The target is peptidyl-tRNA hydrolase from Nosematidae, possibly a single domain of it, and the binder is an antibody Fv with a heavy and a light variable chain, each numbered sequentially.

Target sequence: MKIVQYVFLRNDLKKFSKGALVAQACHSCVKAIEKFKNNVDTINYLKQIDDMHKVVLKIKQQDISDICEYFENNKIDYVTWVEQPENMITALSTRPYTEDTLHEHIEFIKKYKLF

Starting antibody, heavy and light chains: VH: QVQLTESGPGLVAPSQSLSITCTVSGFPLSKYFFHWVRQPPGKGLEWLVVIGRDGDADYNSALKSRLSISKDNSKSQVFLKMNSLQTDDTAMYYCARGLFMDYWGQGTTLTVSS VL: DIELTQSPATLSVTPGDSVSLSCRASQSVDIDLHWYQQKSHESPRLLIKYASELMSGIPSRFSGSGSGTDFTLSINSVETEDFGMYFCQQSGSDTDTFGGGTKLEIK

In silico complex, binder last:
Amino acid sequence: MKIVQYVFLRNDLKKFSKGALVAQACHSCVKAIEKFKNNVDTINYLKQIDDMHKVVLKIKQQDISDICEYFENNKIDYVTWVEQPENMITALSTRPYTEDTLHEHIEFIKKYKLF
Amino acid sequence: QVQLTESGPGLVAPSQSLSITCTVSGFPLSKYFFHWVRQPPGKGLEWLVVIGRDGDADYNSALKSRLSISKDNSKSQVFLKMNSLQTDDTAMYYCARGLFMDYWGQGTTLTVSS
Amino acid sequence: DIELTQSPATLSVTPGDSVSLSCRASQSVDIDLHWYQQKSHESPRLLIKYASELMSGIPSRFSGSGSGTDFTLSINSVETEDFGMYFCQQSGSDTDTFGGGTKLEIK
Repeated sequence: MKIVQYVFLRNDLKKFSKGALVAQACHSCVKAIEKFKNNVDTINYLKQIDDMHKVVLKIKQQDISDICEYFENNKIDYVTWVEQPENMITALSTRPYTEDTLHEHIEFIKKYKLF
Repeated sequence: QVQLTESGPGLVAPSQSLSITCTVSGFPLSKYFFHWVRQPPGKGLEWLVVIGRDGDADYNSALKSRLSISKDNSKSQVFLKMNSLQTDDTAMYYCARGLFMDYWGQGTTLTVSS
Repeated sequence: DIELTQSPATLSVTPGDSVSLSCRASQSVDIDLHWYQQKSHESPRLLIKYASELMSGIPSRFSGSGSGTDFTLSINSVETEDFGMYFCQQSGSDTDTFGGGTKLEIK
């Protein structure tokens, strides 16, 4: 069963360099793995570390509240990355999930384009 | 305590070059975006330039050929250089900290006059 | 460059009045529109970022709304400390710009 981590990365940070922006995605991914390290999907994802899969999606500042609200309402495990010193969310990441587990949420996720 | 202090030459002749320094204290310069903004007497604000944490810069498109920004993290200083000064470059010059300019210096006045 | 047009240029009010200040962009800036206050002989102060997000320490009588090209800063029950200049600023493109400002003055 394929296990995927979804990453929602801001594409409206015009002043961020490419490297700074990529680091935001990396921060959120590592935070999600650590927070949910005891979840069976996270454990299995890391056992298959050479085959790990991520999907990175474009978001804007105004999308963040909608995504957080949807994930809270549907009990989807995720984290936000709050970048300092700006104190703003720059990325969100789910924990790793089997594709079957998120099947009914795919239409919501597909509202956001691939990065 | 966060402090930003602009310093510059005060009075400069037309066609000369400007060099203004923003000296900061109370926080590490390397972690913040910095802007320069000017305000001609009795007029509105004009954004000039931003420098990012990595040293990348974006410039006001109309002034880009005359502006440069740099910084020295070890000295906690941000520098603005402007060439080919004209009388309409007379203004108060501010440095401002952060992506959203949440802290401003008190400004330094530049007068361009023969 | 994206032009920001603020109106009115001057707004004369009595303390306790409620007011609205307009900022219109020449093209869409989504929500990348921010509001600043500048009192006489002072540096600008950030009030609102992202059209409607009130900065910490700013009184709740200030609010912002809008998206795209039309934005409003509202002050419910103006206080004497609120008189001064108000500027909008956009960051929706590579080049930031400020509006021309609205002067809020006592009637």

Every structure and ranking here is the output of a structure prediction model, and none has been tested in the laboratory.

## Trial 1: heavy Leu99Ile + light Tyr50Asp

The starting antibody is the first parent sequence. Its heavy Leu99, in CDR-H3, packs against target Lys15, Glu86 and Met88. Its light Tyr50, in CDR-L2, hydrogen-bonds to target Arg10 and lies against Gln61. What happens when the first becomes a branched isomer and the second a short acid?

The double mutant ranks worse, so the parent sequence stays. Ile99 now packs on Phe16 and Glu86, losing Lys15 and Met88, while Asp50 only grazes Gln61 and no longer bonds to Arg10. Heavy Phe100 also loses its packing on Met88. A likely reason is lost contact area, though the pair cannot be separated.

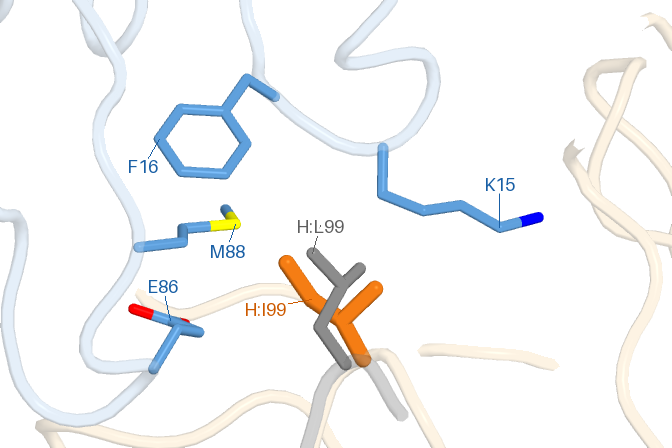
Close-up of heavy Leu99Ile near target Lys15, Phe16, Glu86 and Met88, with the old side chain in gray, the new one in orange and the target's residues in blue. These views use one predicted model apiece and draw its polar contacts as dashes; the text follows the consensus of the predictions, so the two can differ.

## Trial 2: heavy Phe33Lys + light Tyr50Trp

Heavy Phe33, in CDR-H1, packs on target Lys15 and Phe16. Light Tyr50 is again the residue that bonds to Arg10 and covers Gln61. Can a positive charge replace the first ring, and a larger ring the second?

These mutations are expected to reduce affinity by a large margin, and the parent sequence is kept. The model settles on no reliable placement for either new side chain, so there are no contacts to interpret. Charge offers one plausible inference: Lys33 would sit where Phe33 met Lys15, and two positive groups repel.

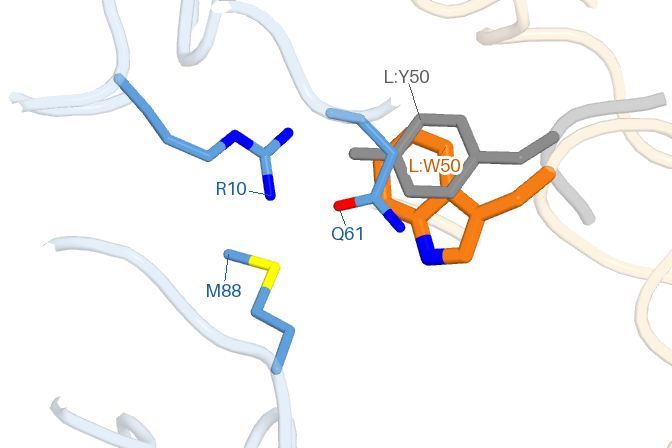
Close-up of light Tyr50Trp, laid onto the earlier design's pose, near target Arg10, Gln61 and Met88.

## Trial 3: heavy Phe33His

Here heavy Phe33 changes alone. It packs on Lys15 and Phe16 and forms no hydrogen bond. Would a smaller, more polar ring do better?

Histidine ranks lower than phenylalanine, and the parent sequence is unchanged. Yet the contacts look richer: His33 still packs on both residues and adds a hydrogen bond to the backbone of Lys15. Elsewhere, heavy Asp58 forms a salt bridge with Lys15, and light Lys49 bonds to the backbone of Glu86. The contact list therefore does not explain the result. Possibly this spot favors a fully nonpolar ring, and the new bond does not repay the cost of burying a polar one.

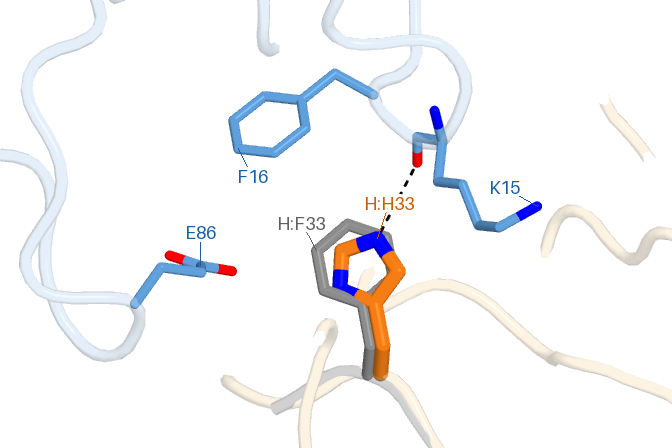
Close-up of heavy Phe33His near target Lys15, Phe16 and Glu86.

## Trial 4: heavy Phe33Tyr + heavy Asp56Gly

Tyrosine keeps the full ring of Phe33 and adds one hydroxyl. Alongside it, heavy Asp56 in CDR-H2, which makes only slight contact with target Ser17, loses its side chain. Is so modest a pair tolerated?

In silico, the pair underperforms the parent sequence by a wide margin and is not carried forward. Neither position is placed with confidence, so the model shows no clear cause. The added hydroxyl may be unwelcome against Lys15 and Phe16, but the loss of Asp56 could contribute too.

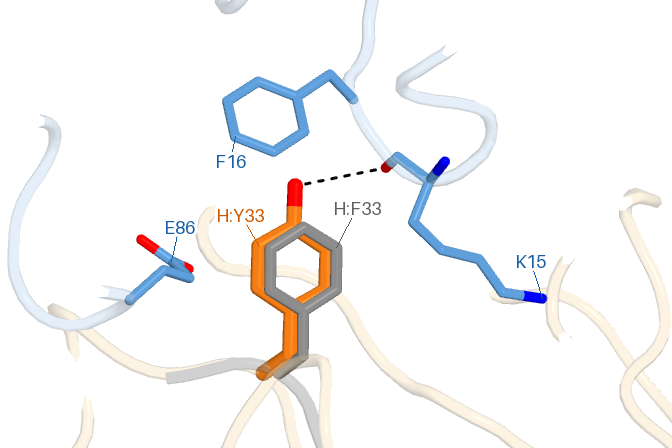
Close-up of heavy Phe33Tyr near target Lys15, Phe16 and Glu86.

## Trial 5: light Ile31Thr + light Ser91Gly

Light Ile31, in CDR-L1, packs on target Gln61 and Gln62, two polar side chains. Light Ser91, in CDR-L3, has only marginal contact with Lys14. Does a small hydroxyl-bearing residue suit the glutamines better than a greasy one, with glycine at 91?

The double mutant ranks better and becomes the new parent sequence. Thr31 hydrogen-bonds to both glutamines and still packs on Gln62, while Gly91 just touches Lys15. Light Lys49 now bonds to the backbone of Glu86 and Asn87, and light Tyr50 reaches Met88. In exchange, heavy Asp54 loses its hydrogen bond to Ser17, and the backbone of light Asp94 loses one to Lys15. Matching polar with polar at position 31 is a reasonable explanation, but Ser91Gly may share the credit.

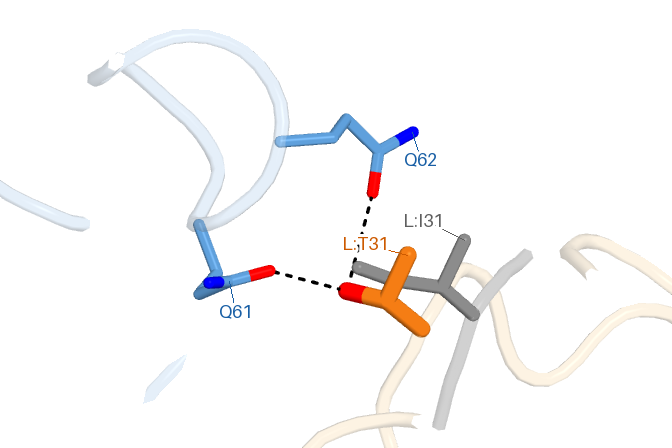
Close-up of light Ile31Thr near target Gln61 and Gln62.

## Trial 6: light Lys49Tyr + light Gly91Phe

In the new parent sequence, light Lys49, a framework residue, hydrogen-bonds to the backbone of target Glu86 and Asn87. Light Gly91 barely meets Lys15. Could two aromatic rings provide more?

They rank worse, and the parent sequence holds. Tyr49 keeps no lasting contact with the target, and Phe91, despite its size, merely brushes Lys14. Heavy Asp54 regains its bond to Ser17, but the backbone of light Ser93 loses its bond to Lys15. The loss of both Lys49 bonds is a natural suspect, although Phe91 may also do harm.

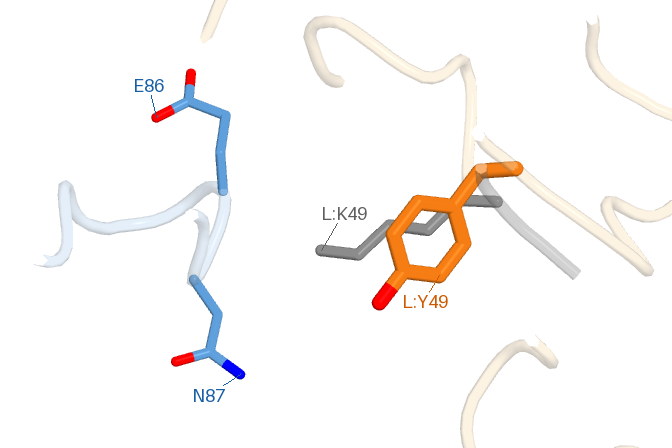
Close-up of light Lys49Tyr near target Glu86 and Asn87.

## Trial 7: heavy Leu99Tyr + light Gly92Asn

Heavy Leu99 packs on Lys15, Glu86 and Met88. Light Gly92, in CDR-L3, has a faint contact with Lys14. What does a large aromatic residue do at 99, paired with a polar side chain at 92?

The result is a tie: the double mutant ranks about level with the parent sequence, which therefore stays. Tyr99 keeps all three of leucine's partners, adds Phe16 and hydrogen-bonds to the backbone of Lys14, while Asn92 gains nothing notable. Light Thr31, however, loses its bond to and packing on Gln62, and light Lys49 loses its bond to Asn87. Gains in one place may simply offset losses in another.

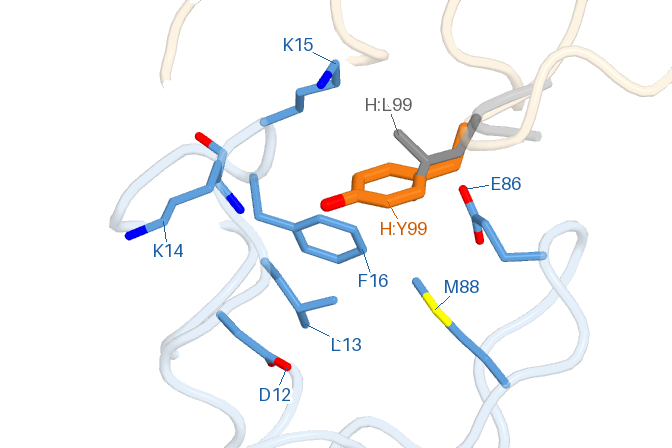
Close-up of heavy Leu99Tyr near target Asp12, Leu13, Lys14, Lys15, Phe16, Glu86 and Met88.

## Trial 8: heavy Phe100Tyr + light Asp96Ser

Heavy Phe100, in CDR-H3, packs on Glu86 and Met88. Light Asp96, in CDR-L3, forms a salt bridge with Lys15. How much depends on a bare ring at one site and a negative charge at the other?

A great deal, it seems: this variant ranks far worse and is dropped. Tyr100 bonds to the backbone of Glu86 but no longer packs on Met88, and Ser96 hardly reaches Lys15. Light Tyr50 also loses Arg10 and Gln61. Serine has no charge to offer Lys15, which probably hurts, but the two mutations cannot be ranked against each other.

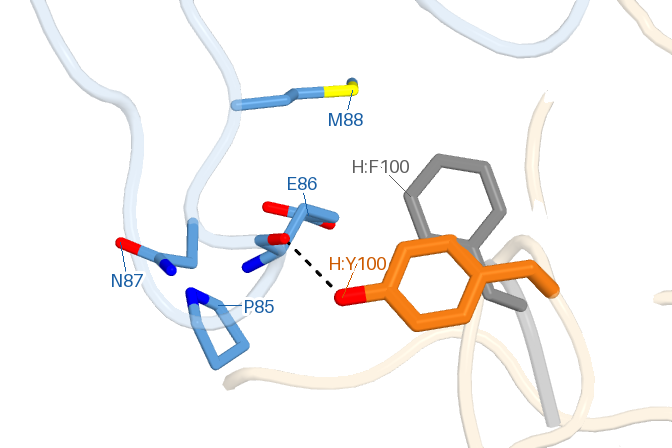
Close-up of heavy Phe100Tyr near target Pro85, Glu86, Asn87 and Met88.

## Trial 9: light Tyr50Leu + light Asp96Ile

Light Tyr50 bonds to Arg10 and packs on Gln61 and Met88, and light Asp96 pairs with Lys15. Can greasy side chains stand in for both?

The swap is expected to reduce affinity, leaving the parent sequence in place. Leu50 scarcely touches Gln61, and Ile96 packs on Lys15 without neutralizing its charge. Heavy Asp58 does form a salt bridge with Lys15, and heavy Asp54 bonds to Ser17, yet these gains do not rescue the ranking. Leucine cannot form tyrosine's hydrogen bond, nor isoleucine the salt bridge, so either loss could be responsible.

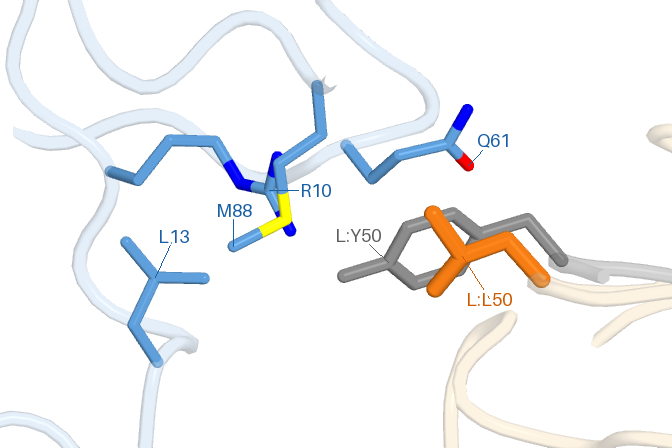
Close-up of light Tyr50Leu near target Arg10, Leu13, Gln61 and Met88.

## Trial 10: heavy Leu99Glu + heavy Phe100Met

Both mutations fall in CDR-H3, where Leu99 packs on Lys15, Glu86 and Met88, and Phe100 on Glu86 and Met88. Would an acid attracted to Lys15, beside a flexible nonpolar residue, hold the loop in place?

The pair ranks far below the parent sequence and goes no further. The model gives neither side chain a dependable position. Glu99 would bring a negative charge close to Glu86 as well as Lys15, so repulsion is one possible reason, but the contribution of Met100 remains unknown.

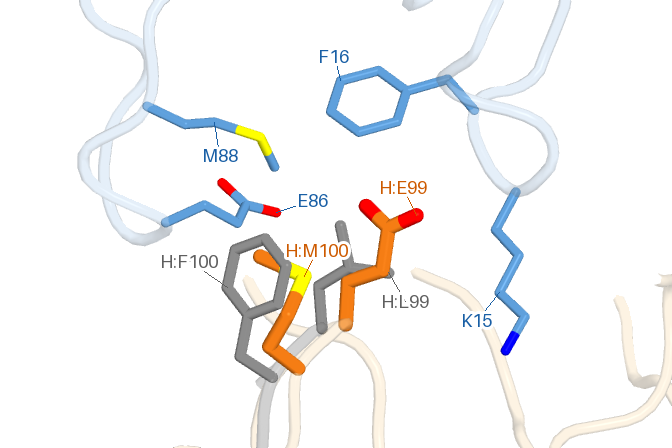
Close-up of heavy Leu99Glu and heavy Phe100Met near target Lys15, Phe16, Glu86 and Met88.

## Trial 11: heavy Phe33Tyr + light Gly91Gln

Tyrosine returns at heavy 33, where Phe33 packs on Lys15 and Phe16. This time its partner is glutamine at light 91, where glycine hardly touches Lys15. Does the new setting change tyrosine's fortunes?

It does not: the double mutant ranks far worse, and the parent sequence remains. Tyr33 now has a visible pose, bonding to the backbone of Lys15 and packing on it, but contact with Phe16 is gone. Gln91 makes only light contact with Lys14 and Lys15, and heavy Leu99 slips off Met88. As with histidine, a new hydrogen bond at 33 does not bring a better ranking.

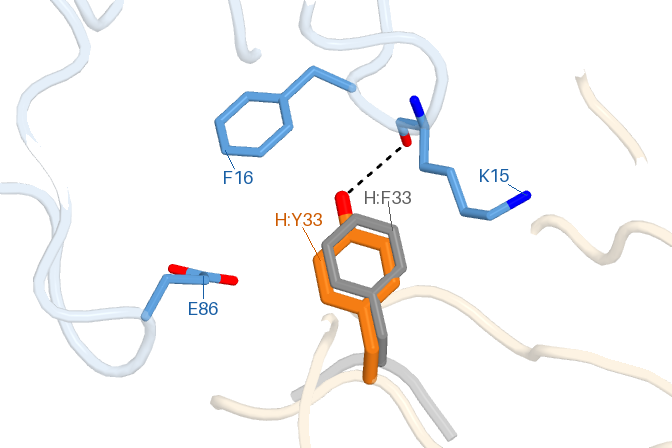
Close-up of heavy Phe33Tyr near target Lys15, Phe16 and Glu86.

## Trial 12: heavy Arg53Phe + light Lys49Tyr

Heavy Arg53, in CDR-H2, forms salt bridges with target Glu83 and Glu86. Light Lys49 bonds to the backbone of Glu86 and Asn87. What if both positive side chains become aromatic?

The variant underperforms badly in silico, and the parent sequence stands. Phe53 turns to Ala20, abandoning both glutamates, and Tyr49 again finds no stable target contact. The likeliest reading is that an acidic patch loses its positive partners, with the blame shared between the two sites.

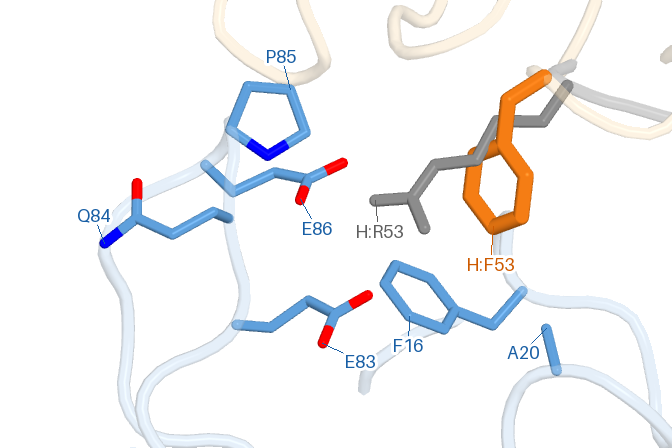
Close-up of heavy Arg53Phe near target Phe16, Ala20, Glu83, Gln84, Pro85 and Glu86.

## Trial 13: heavy Arg53Tyr + light Tyr50Arg

Arg53 is replaced again, now by tyrosine, while light Tyr50, the partner of Arg10, Gln61 and Met88, becomes arginine. Does it matter where the positive charge sits?

This arrangement ranks far lower than the parent sequence, which is retained. Tyr53 packs on Phe16 instead of pairing with the glutamates, and Arg50 sits near Arg10, like charge facing like. Light Thr31 also loses Gln62. Charge plausibly accounts for trouble at both sites, in unknown proportions.

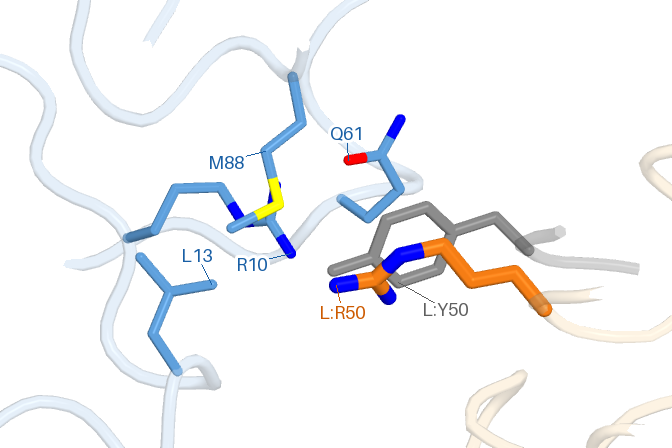
Close-up of light Tyr50Arg near target Arg10, Leu13, Gln61 and Met88.

## Trial 14: heavy Asp58Phe

Heavy Asp58, in CDR-H2, barely contacts Lys15 in the parent sequence, though its charge is opposite. Is a broad nonpolar ring worth more here than a potential salt bridge?

Phenylalanine outperforms aspartate in silico and gives the new parent sequence. Phe58 packs on Lys15, and heavy Asp54 regains its hydrogen bond to Ser17, at the cost of light Thr31's bond to Gln62. As this mutation stands alone, the improvement belongs to it. The ring probably covers the long carbon chain of Lys15, which the short aspartate hardly touches.

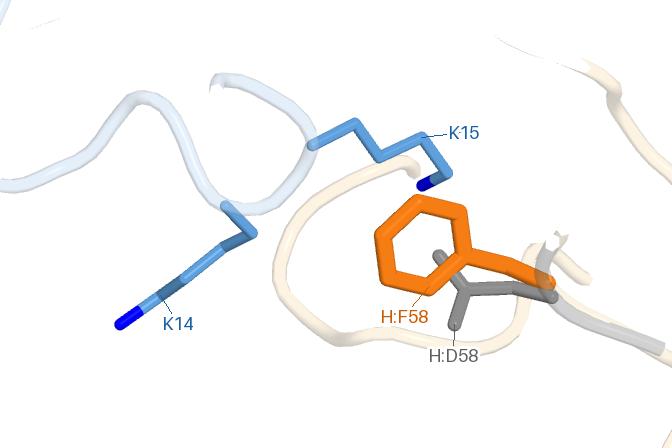
Close-up of heavy Asp58Phe near target Lys14 and Lys15.

## Trial 15: light Thr31Phe

Light Thr31 now hydrogen-bonds to Gln61 and packs on Gln62. If a ring helps at heavy 58, does one help here?

It ranks worse, so the parent sequence is kept. Phe31 still packs on Gln62 but has no hydrogen bond to Gln61, and light Asp30 no longer packs on Lys60. An aromatic side chain cannot replace threonine's hydrogen bond, which fits the decline.

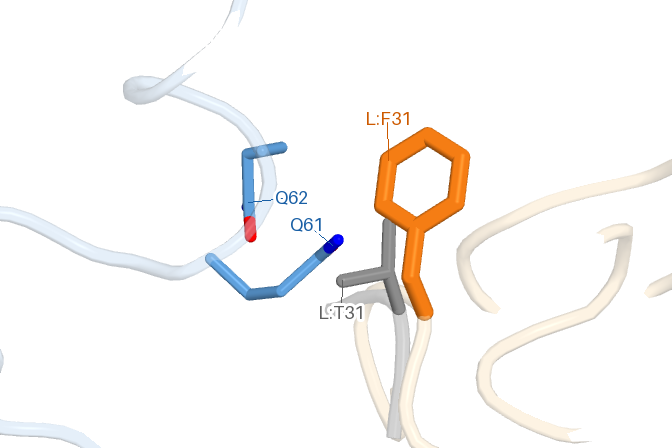
Close-up of light Thr31Phe near target Gln61 and Gln62.

## The design that remains

The best design overall is the parent sequence from trial 14, carrying light Ile31Thr, light Ser91Gly and heavy Asp58Phe. It ranks far better than the starting antibody, and the model is confident in its predicted interface.

Final heavy and light chains: VH: QVQLTESGPGLVAPSQSLSITCTVSGFPLSKYFFHWVRQPPGKGLEWLVVIGRDGDAFYNSALKSRLSISKDNSKSQVFLKMNSLQTDDTAMYYCARGLFMDYWGQGTTLTVSS VL: DIELTQSPATLSVTPGDSVSLSCRASQSVDTDLHWYQQKSHESPRLLIKYASELMSGIPSRFSGSGSGTDFTLSINSVETEDFGMYFCQQGGSDTDTFGGGTKLEIK

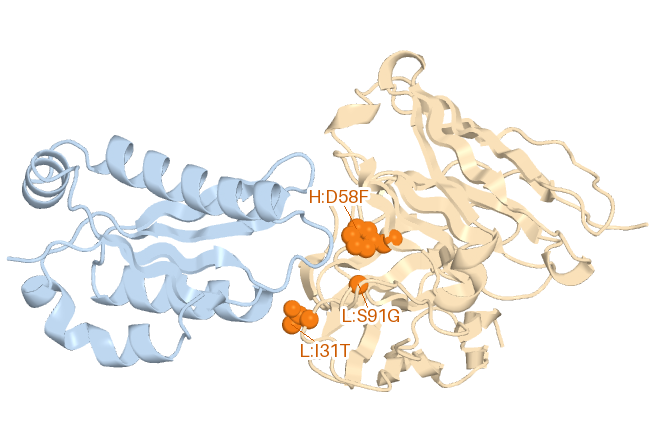
The whole final complex, with the target in pale blue, the binder in pale orange and the side chains that differ from the start as orange spheres.

## What this target wants from a binder

The predictions favor a nonpolar grip on target Lys15 and its neighbors. Heavy 33 wants phenylalanine: histidine alone ranks worse, and lysine and tyrosine fare badly in combinations. Heavy 58 favors phenylalanine over aspartate. Heavy 99 accepts leucine or, with light Asn92, tyrosine; isoleucine and glutamate appear only in losing pairs. Phenylalanine at heavy 100 is the safe choice, though its replacements are never tested alone.

Charge needs to be placed with care. Heavy Arg53 faces Glu83 and Glu86, light Asp96 faces Lys15, and light Lys49 bonds to the backbone of Glu86 and Asn87. Every variant that removes one of these ranks worse, always alongside another mutation. Light 50 seems to want tyrosine, which both bonds to Arg10 and packs; arginine there meets a like charge.

At light 31, beside Gln61 and Gln62, a small side chain able to hydrogen-bond is favored over a bulky ring. What to avoid is polarity at heavy 33, lost charge pairs, and the assumption that one more hydrogen bond means stronger predicted binding.